The starting design was a 75-residue minibinder with two helices, modelled lying along the helices of its target, a DUF904 domain-containing protein from Campylobacterales.

Target sequence: MDEMKLRGILYQLQEQNKELLQMVMDLQVANNNLQEQLNQDFYKVYTKIYEKHHNEEEAKELLKSKKFVMGELDHINQQNTEKAIAKFNENLMAMEENLENIIS

Starting binder: MKKKKSSSEKKKKIRSFIQSILENAFLAFSFLTFIQKNFKHNSPLVDPIAARLMTVLPRQLKKLRKLKKDDDDEK

Folding the sequences together gives this model.
């Protein structure tokens, strides 16, 4: 493969990989929005419990307990997401260095 | 500083470049799969992004096979 054709392919692959990073970041935003929808669904459950029991304080304690558990799940999910994005960026930096070494 | 590269060193850098692309493709696909597993039924928030991924990944694989074939043929 001639040098100019090789350079073209490598540049196109790097640009496509930067596009993948943007999609991963968009997936992170979507994941956060879906988690918020789940939290709002728990509020709906709280409202139904209050209506059935006519006991506002019991429903508040249940909701408080559910918010605590959901907060721990959100934290774990965020850590895994941050690790994946950090590794993605590490690989992009390695690709940039390798590309510079290939074409210089 | 001027640097002269051997054909073997250049091929090693190309293989490292390919490895990084494969790892990032795996990370992107794994992250999509993680979200789809956690949220039953694909949602309007995720489906357009999944469609974009399914467009980009085959294009990358096609280009990677081109590089891999040339590397294997040249020695």
């Amino acid at each position: 493969m001639d040098e100019m054709k090789l350079r073209g392919i490598l540049y196109q692959l790097q640009e496509q990989n930067k596009e993948l990073l943007q999609m991963v970041m968009d997936l992170q935003v979507a994941n956060n929005n879906l988690q918020e929808q789940l939290n709002q669904d728990f509020y709906k459950v709280y409202t139904k419990i209050y209506e059935k029991h006519h006991n506002e304080e019991e429903a508040k304690e249940l909701l408080k307990s559910k918010k605590f558990v959901m907060g721990e799940l959100d934290h774990i999910n965020q850590q895994n997401t941050e690790k994946a994005i950090a590794k993605f960026n590490e690989n992009l930096m390695a690709m940039e260095e390798n590309l510079e070494n290939i074409i210089s | 500083m001027k640097k002269k590269k051997s054909s073997s060193e250049k091929k090693k850098k190309i293989r490292s470049f390919i490895q990084s692309i494969l790892e990032n493709a795996f990370l992107a696909f794994s992250f999509l799969t993680f979200i789809q597993k956690n949220f039953k039924h694909n949602s309007p928030l995720v489906d357009p992004i999944a469609a974009r991924l399914m467009t980009v990944l085959p294009r990358q694989l096609k280009k990677l096979r081109k590089l891999k074939k040339d590397d294997d043929d040249e020695k």

The binder's first helix bridged the target's N-terminal and C-terminal stretches, while its second ran back along the N-terminal one. All structures, and all judgments of whether binding rose, fell or held, came from computation rather than measurement. Each mutant was compared with the baseline, the best design so far, and its mutations were kept only if it did better.

The first mutant, K13->E + R52->A, replaced a lysine resting on target I102 and an arginine resting on target M23. Our model estimated that the pair greatly diminished binding. No reliable pose emerged, so the contacts could not explain the loss or assign it to either mutation.

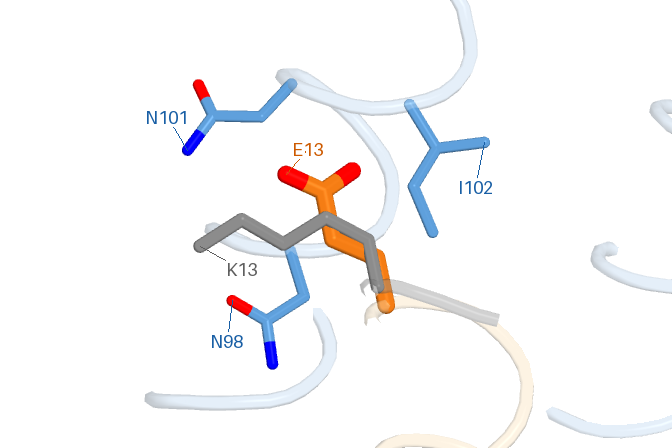
K13->E beside target N98, N101 and I102, with the old side chain gray, the new one orange and target residues blue. Throughout, dashed lines are the polar contacts of just the one model drawn; the discussion ignores those that don't recur across predictions.

L45->E + L57->M changed a loop leucine touching target L34 and a second-helix leucine touching target L20. Versus the baseline, this mutant was predicted to be about as good a binder. E45 only grazed the target and M57 made no lasting contact, suggesting that neither leucine was essential.

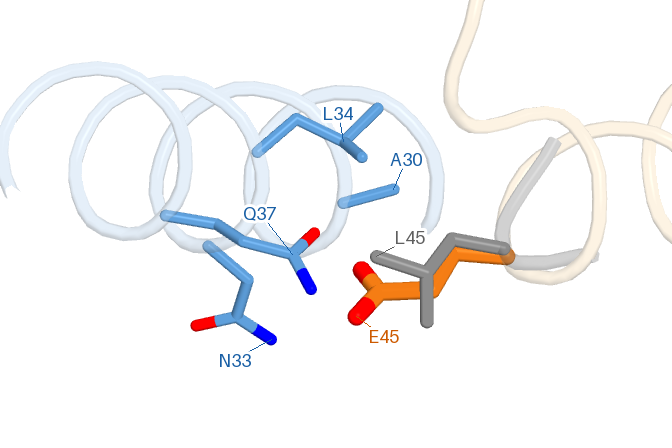
L45->E near target A30, N33, L34 and Q37.

In K5->L + V56->L, the lysine had brushed target S104, and the valine had sat against target L20 and M23. Predicted binding went up, and this mutant became the baseline. L5 met target N101, L56 added target Q16 to the valine's contacts, and binder A28 settled against target L20. The longer side chain at 56 may have filled space better, though either mutation could have been responsible.

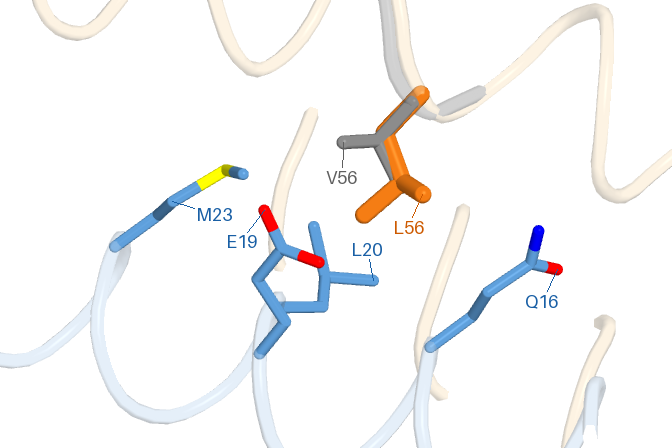
V56->L among target Q16, E19, L20 and M23.

A28->Q + L32->A altered two first-helix residues that lay against target L20 and L27, respectively. With these mutations, the computed affinity fell sharply. The binder could not be placed with confidence. Crowding by glutamine and loss of the leucine's nonpolar surface were both plausible causes.

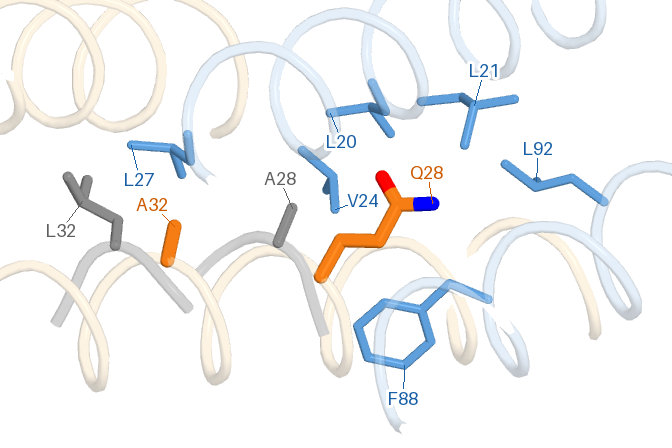
A28->Q + L32->A with target L20, V24, L27 and F88.

K4->Q + L67->K + D70->Y replaced a lysine skimming target S104, a leucine against target I9, L10 and L13, and an aspartate hydrogen-bonded to the backbone of target M1. The mutant's modelled binding was judged far worse. There was no dependable pose to inspect, but a charge at 67 would probably have suited that hydrophobic patch poorly.

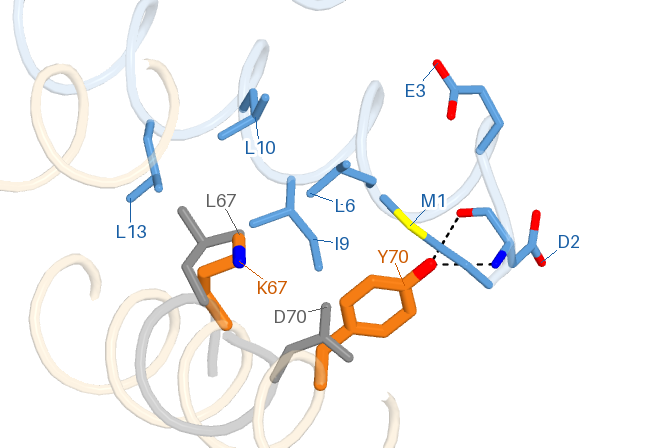
L67->K + D70->Y near target M1, I9, L10 and L13.

Before I35->S + K63->G + D70->M, the isoleucine touched target L27 and N31, the lysine target Q12 and L13, and the aspartate target M1. For this binder, the combination was predicted to hinder binding. S35 hydrogen-bonded to target N31 but left L27, and G63 made little contact. M70 lay against target M1, K5 and L6 without the backbone hydrogen bond. The new contacts apparently did not repay those lost.

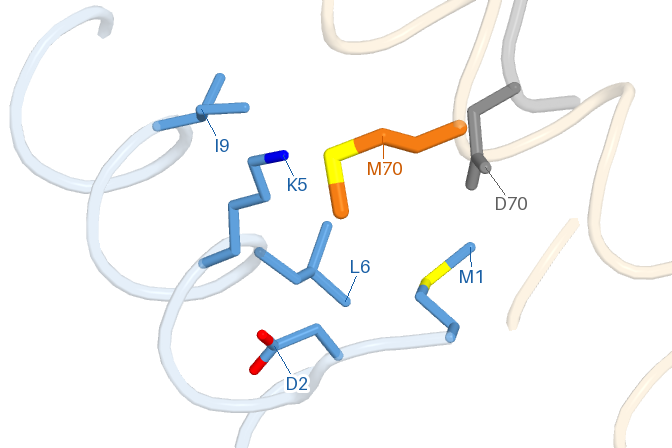
D70->M beside target M1, K5 and L6.

L53->M + K63->G changed a leucine contacting target L20 and M23, and again removed the lysine beside target Q12 and L13. Our model estimated that this boosted binding, and both mutations were carried forward. M53 additionally reached target L27, G63 hardly met the target, and binder R59 gained a salt bridge to target E19. Flexible methionine may have fitted this nonpolar surface better. Since glycine appeared here too, it was unlikely to explain the previous loss alone.

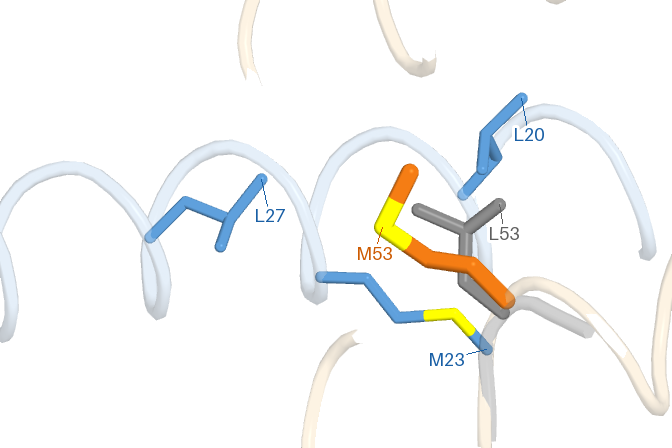
L53->M against target L20, M23 and L27.

K13->Q + S20->Y + I21->S changed first-helix residues that touched target I102, M95, and both L13 and M95, respectively. Versus the baseline, this mutant was predicted to be the stronger binder, and it took over. Q13 hydrogen-bonded to target N98 and N101, Y20 spread over target N91, A94 and M95, and S21 hydrogen-bonded to target N17. Pairing neutral polar side chains with the target's asparagines may have helped, although no mutation was tested alone.

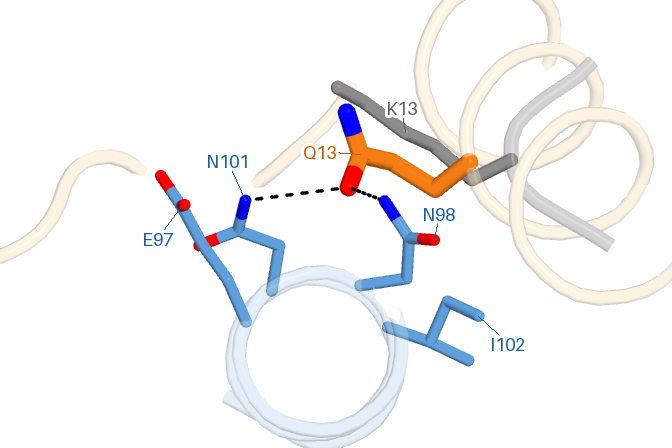
K13->Q near target E97, N98, N101 and I102.

Next came K2->S + N24->F + F39->W. K2 had scarcely reached the target, while F39 lay on target A30, N31 and L34. N24 had hydrogen-bonded to target N17, N91 and the backbone of F88. Predicted binding went down steeply. S2 stayed peripheral, W39 hydrogen-bonded to target N31, and F24 pressed against target L20, L21, V24 and F88. A phenyl ring cannot replace an amide's hydrogen bonds, which probably contributed to the loss.

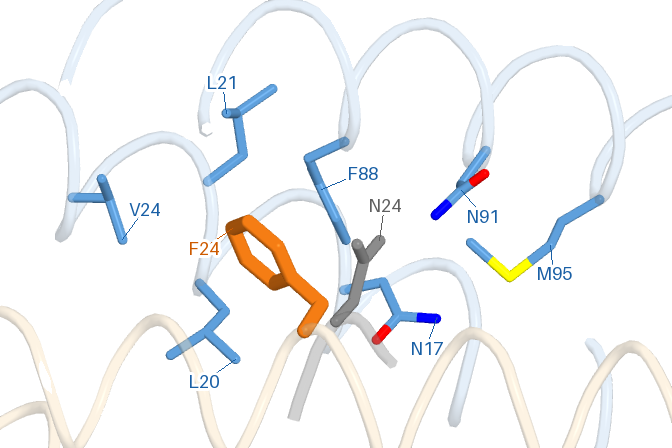
N24->F among target N17, L20, F88 and N91.

L5->F + L67->F enlarged one leucine on target N101 and another on target I9, L10 and L13. With these mutations, the expected affinity fell. Both rings kept those partners and F67 added target L6, but binder K10 lost its salt bridge to target E3. The extra bulk may have disturbed the fit nearby.

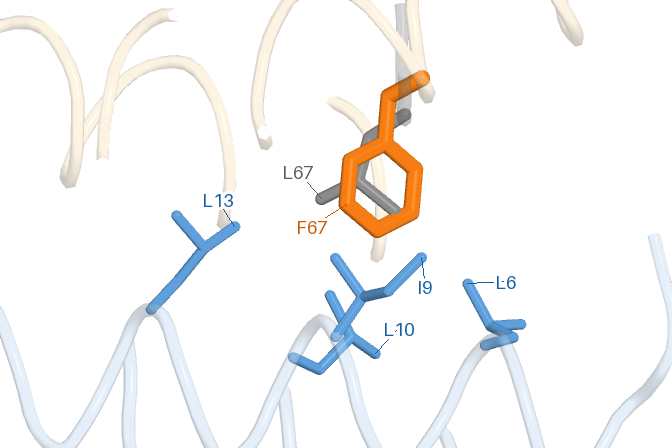
L67->F beside target L6, I9, L10 and L13.

S16->A + Y20->S + F31->V removed a hydroxyl bonded to target N98, the ring covering target N91, A94 and M95, and another ring spanning target V24, L27, Q28, T81 and A84. Modelled binding was judged roughly equivalent. A16 made little contact, S20 kept target N91 and M95, and V31 kept target V24 and L27. Neither ring seemed indispensable.

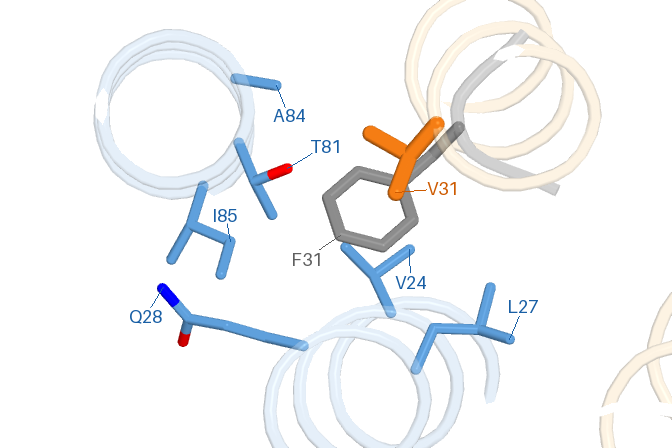
F31->V with target V24, L27, Q28, T81 and A84.

In K3->R + E23->A + L27->A, the lysine had grazed target S104, the glutamate had hydrogen-bonded to target N91, and binder L27 had leaned on target K87 and F88. The set was predicted to be about neutral for binding. All three new residues had little or no contact, so the original interactions appeared expendable.

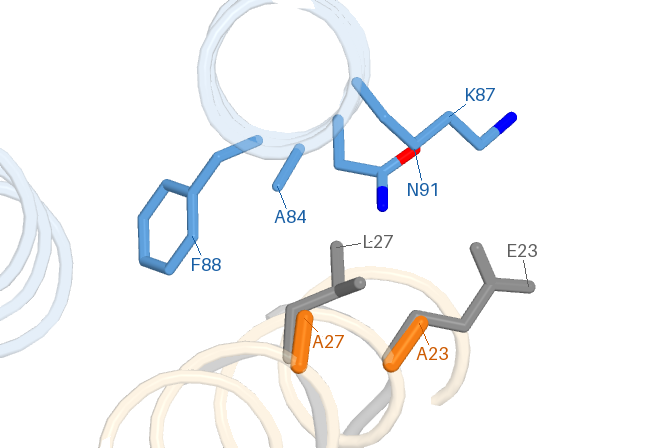
Binder L27->A + E23->A near target A84, K87, F88 and N91.

Y20->N + E74->K replaced the tyrosine over target N91, A94 and M95 and a glutamate just within reach of target M1. Our model estimated that binding hardly changed. N20 retained target N91 and M95 and hydrogen-bonded to N98, perhaps offsetting its smaller surface. K74 remained at the fringe.

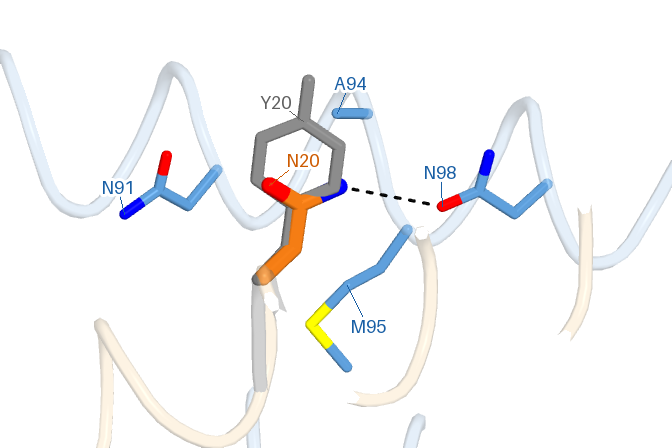
Y20->N beside target N91, A94, M95 and N98.

L5->N + Y20->H exchanged the same tyrosine, along with the leucine on target N101. This mutant was expected to bind about as well as the baseline. H20 kept the tyrosine's partners, while N5 made no stable contact. That tolerance hinted that the earlier gain from K5->L + V56->L owed more to position 56.

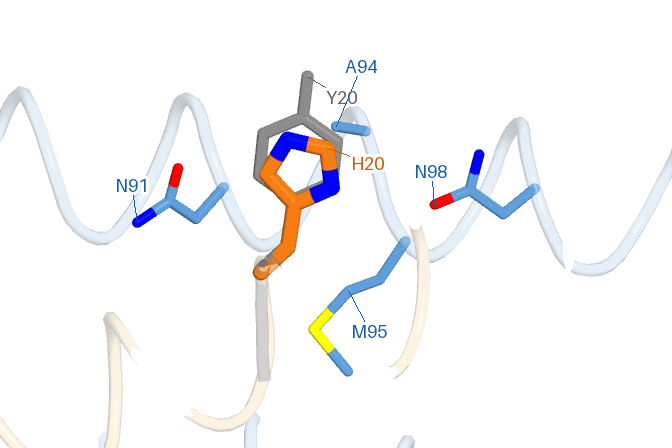
Y20->H beside target N91, A94, M95 and N98.

F17->A + I49->M changed a ring lodged among target L10, L13, M95 and N98 and an isoleucine on target M23, D26 and L27. Computed binding went down sharply. A17 touched only target N98, and M49 shifted from target M23 toward A30. Emptying the hydrophobic space between the target's helices was the likeliest cause, though the mutations were not separated.

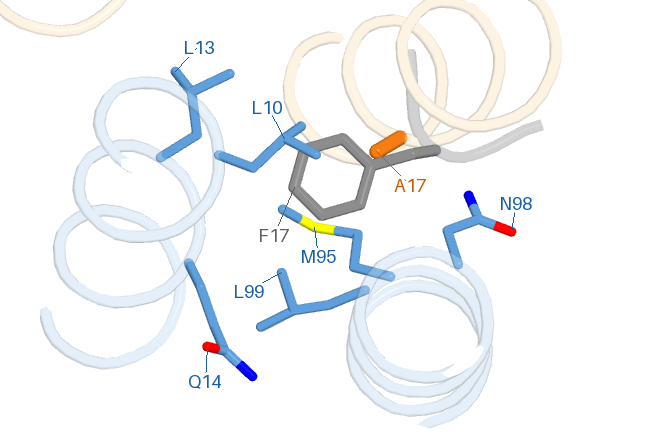
F17->A among target L10, L13, M95 and N98.

N24->L + F39->Q replaced the asparagine bonded to target N17, F88 and N91 and the loop ring on target A30, N31 and L34. With this pair, predicted affinity fell. L24 nestled against target N17, L20, L21 and F88, and Q39 kept only target L34. As with phenylalanine, nonpolar contact at 24 seemed a poor substitute for hydrogen bonds, but both mutants also altered position 39.

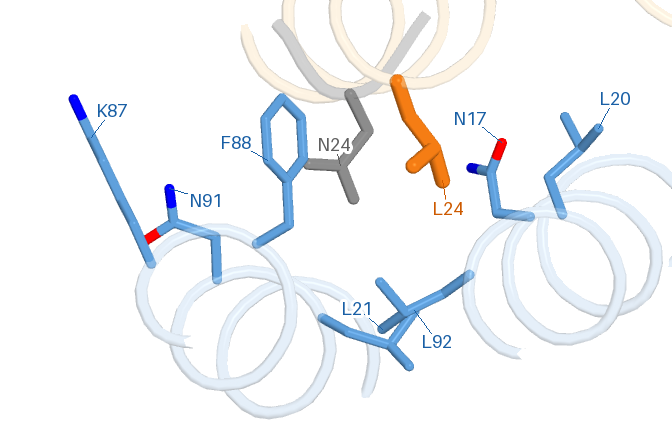
N24->L among target N17, L20, F88 and N91.

F31->T + L67->D changed the ring reaching from target V24 and L27 to A84, and the leucine on target I9, L10 and L13. Its modelled binding was judged worse. T31 held only target L27, and D67 had no persistent partner. Because a smaller residue had been tolerated at 31, suspicion fell on the charge at 67, although threonine's polarity could also have mattered.

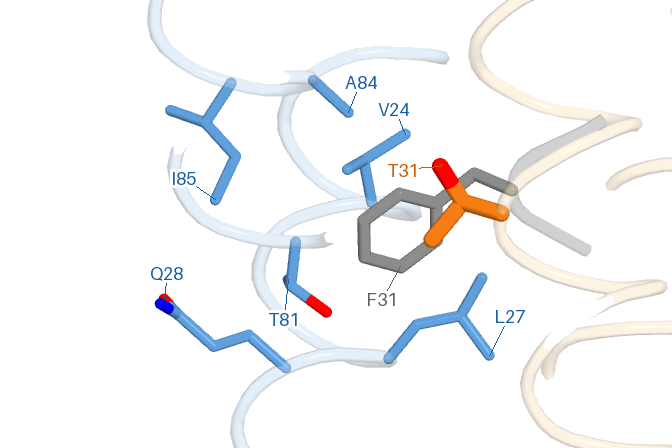
F31->T with target V24, L27, Q28, T81 and A84.

In F17->L + N38->T + L56->F, the phenylalanine had sat among target L10, L13, M95 and N98, the asparagine had hydrogen-bonded to target N31 and N77, and the leucine had touched target Q16 and L20. Together the mutations were predicted to hinder binding. L17 kept the ring's neighbours and added target L99, and F56 added target E19 and M23, but T38 lost the hydrogen bonds. Broader contact apparently could not make up for altered shape or lost polar pairing.

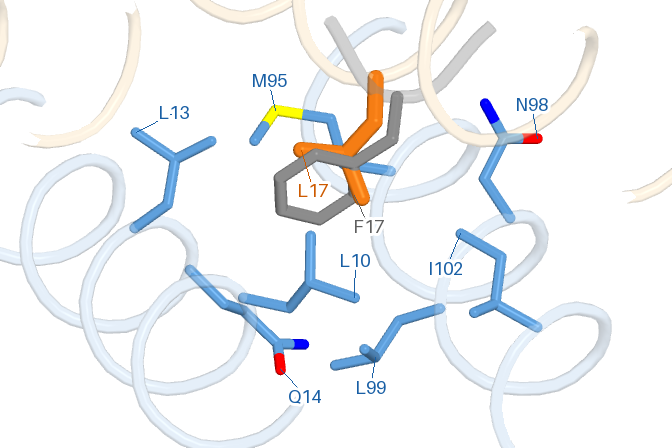
F17->L among target L10, L13, M95, N98 and L99.

A28->S + R59->Q + G63->I replaced the alanine on target L20, an arginine skimming target Q12 and Q16, and the glycine near target I9 and L13. Our model estimated that binding was greatly diminished. S28 still touched target L20, Q59 hydrogen-bonded to target Q12, and I63 met target L6 and I9. However, binder I14, N24 and L32 each lost an interaction, suggesting that added bulk at 28 or 63 had shifted the first helix.

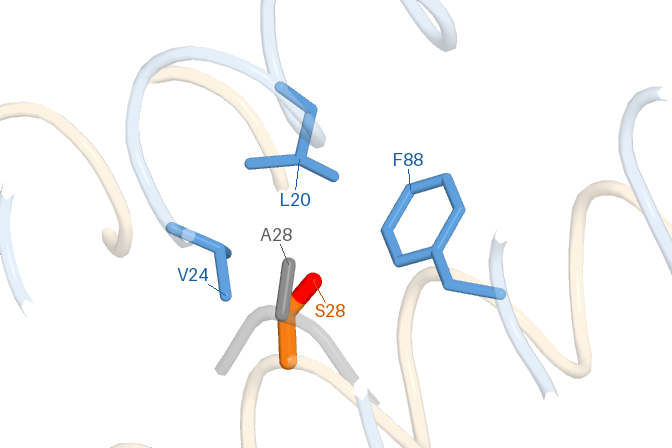
A28->S near target L20, V24 and F88.

The best design overall was therefore the eighth mutant, carrying K5->L + K13->Q + S20->Y + I21->S + L53->M + V56->L + K63->G. It was predicted to bind far better than the start, with a confidently modelled interface.

Final binder: MKKKLSSSEKKKQIRSFIQYSLENAFLAFSFLTFIQKNFKHNSPLVDPIAARMMTLLPRQLKGLRKLKKDDDDEK

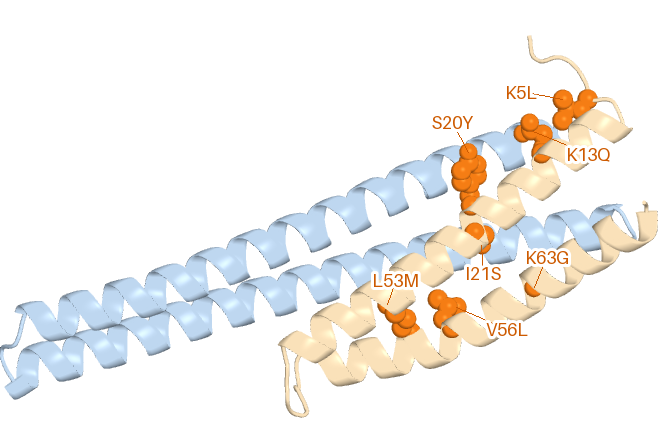
The final complex, with the target pale blue, the binder pale orange and side chains that differ from the start as orange spheres.

Against this target, the predictions favored hydrophobic anchors interspersed with neutral hydrogen bonders, though every mutant combined mutations and individual roles remained inferences. The apparent anchors were binder F17, between target L10, L13 and M95, and binder L67, on target I9, L10 and L13. Nonpolar residues at binder positions 32, 35, 49, 53 and 56 covered the strip formed by target L20, M23 and L27. Binder N24 and N38 linked the two target stretches through hydrogen bonds, while Q13 and S21 paired with further target asparagines. The favored residues at 28 and 63 were small: alanine and glycine.

Binder positions 5, 16, 20, 23, 27, 45 and 57 tolerated substitution, and 31 accepted valine. The predictions argued against shrinking F17, placing a charge or a ring at 67, making 24 hydrophobic, or putting larger polar residues at 28.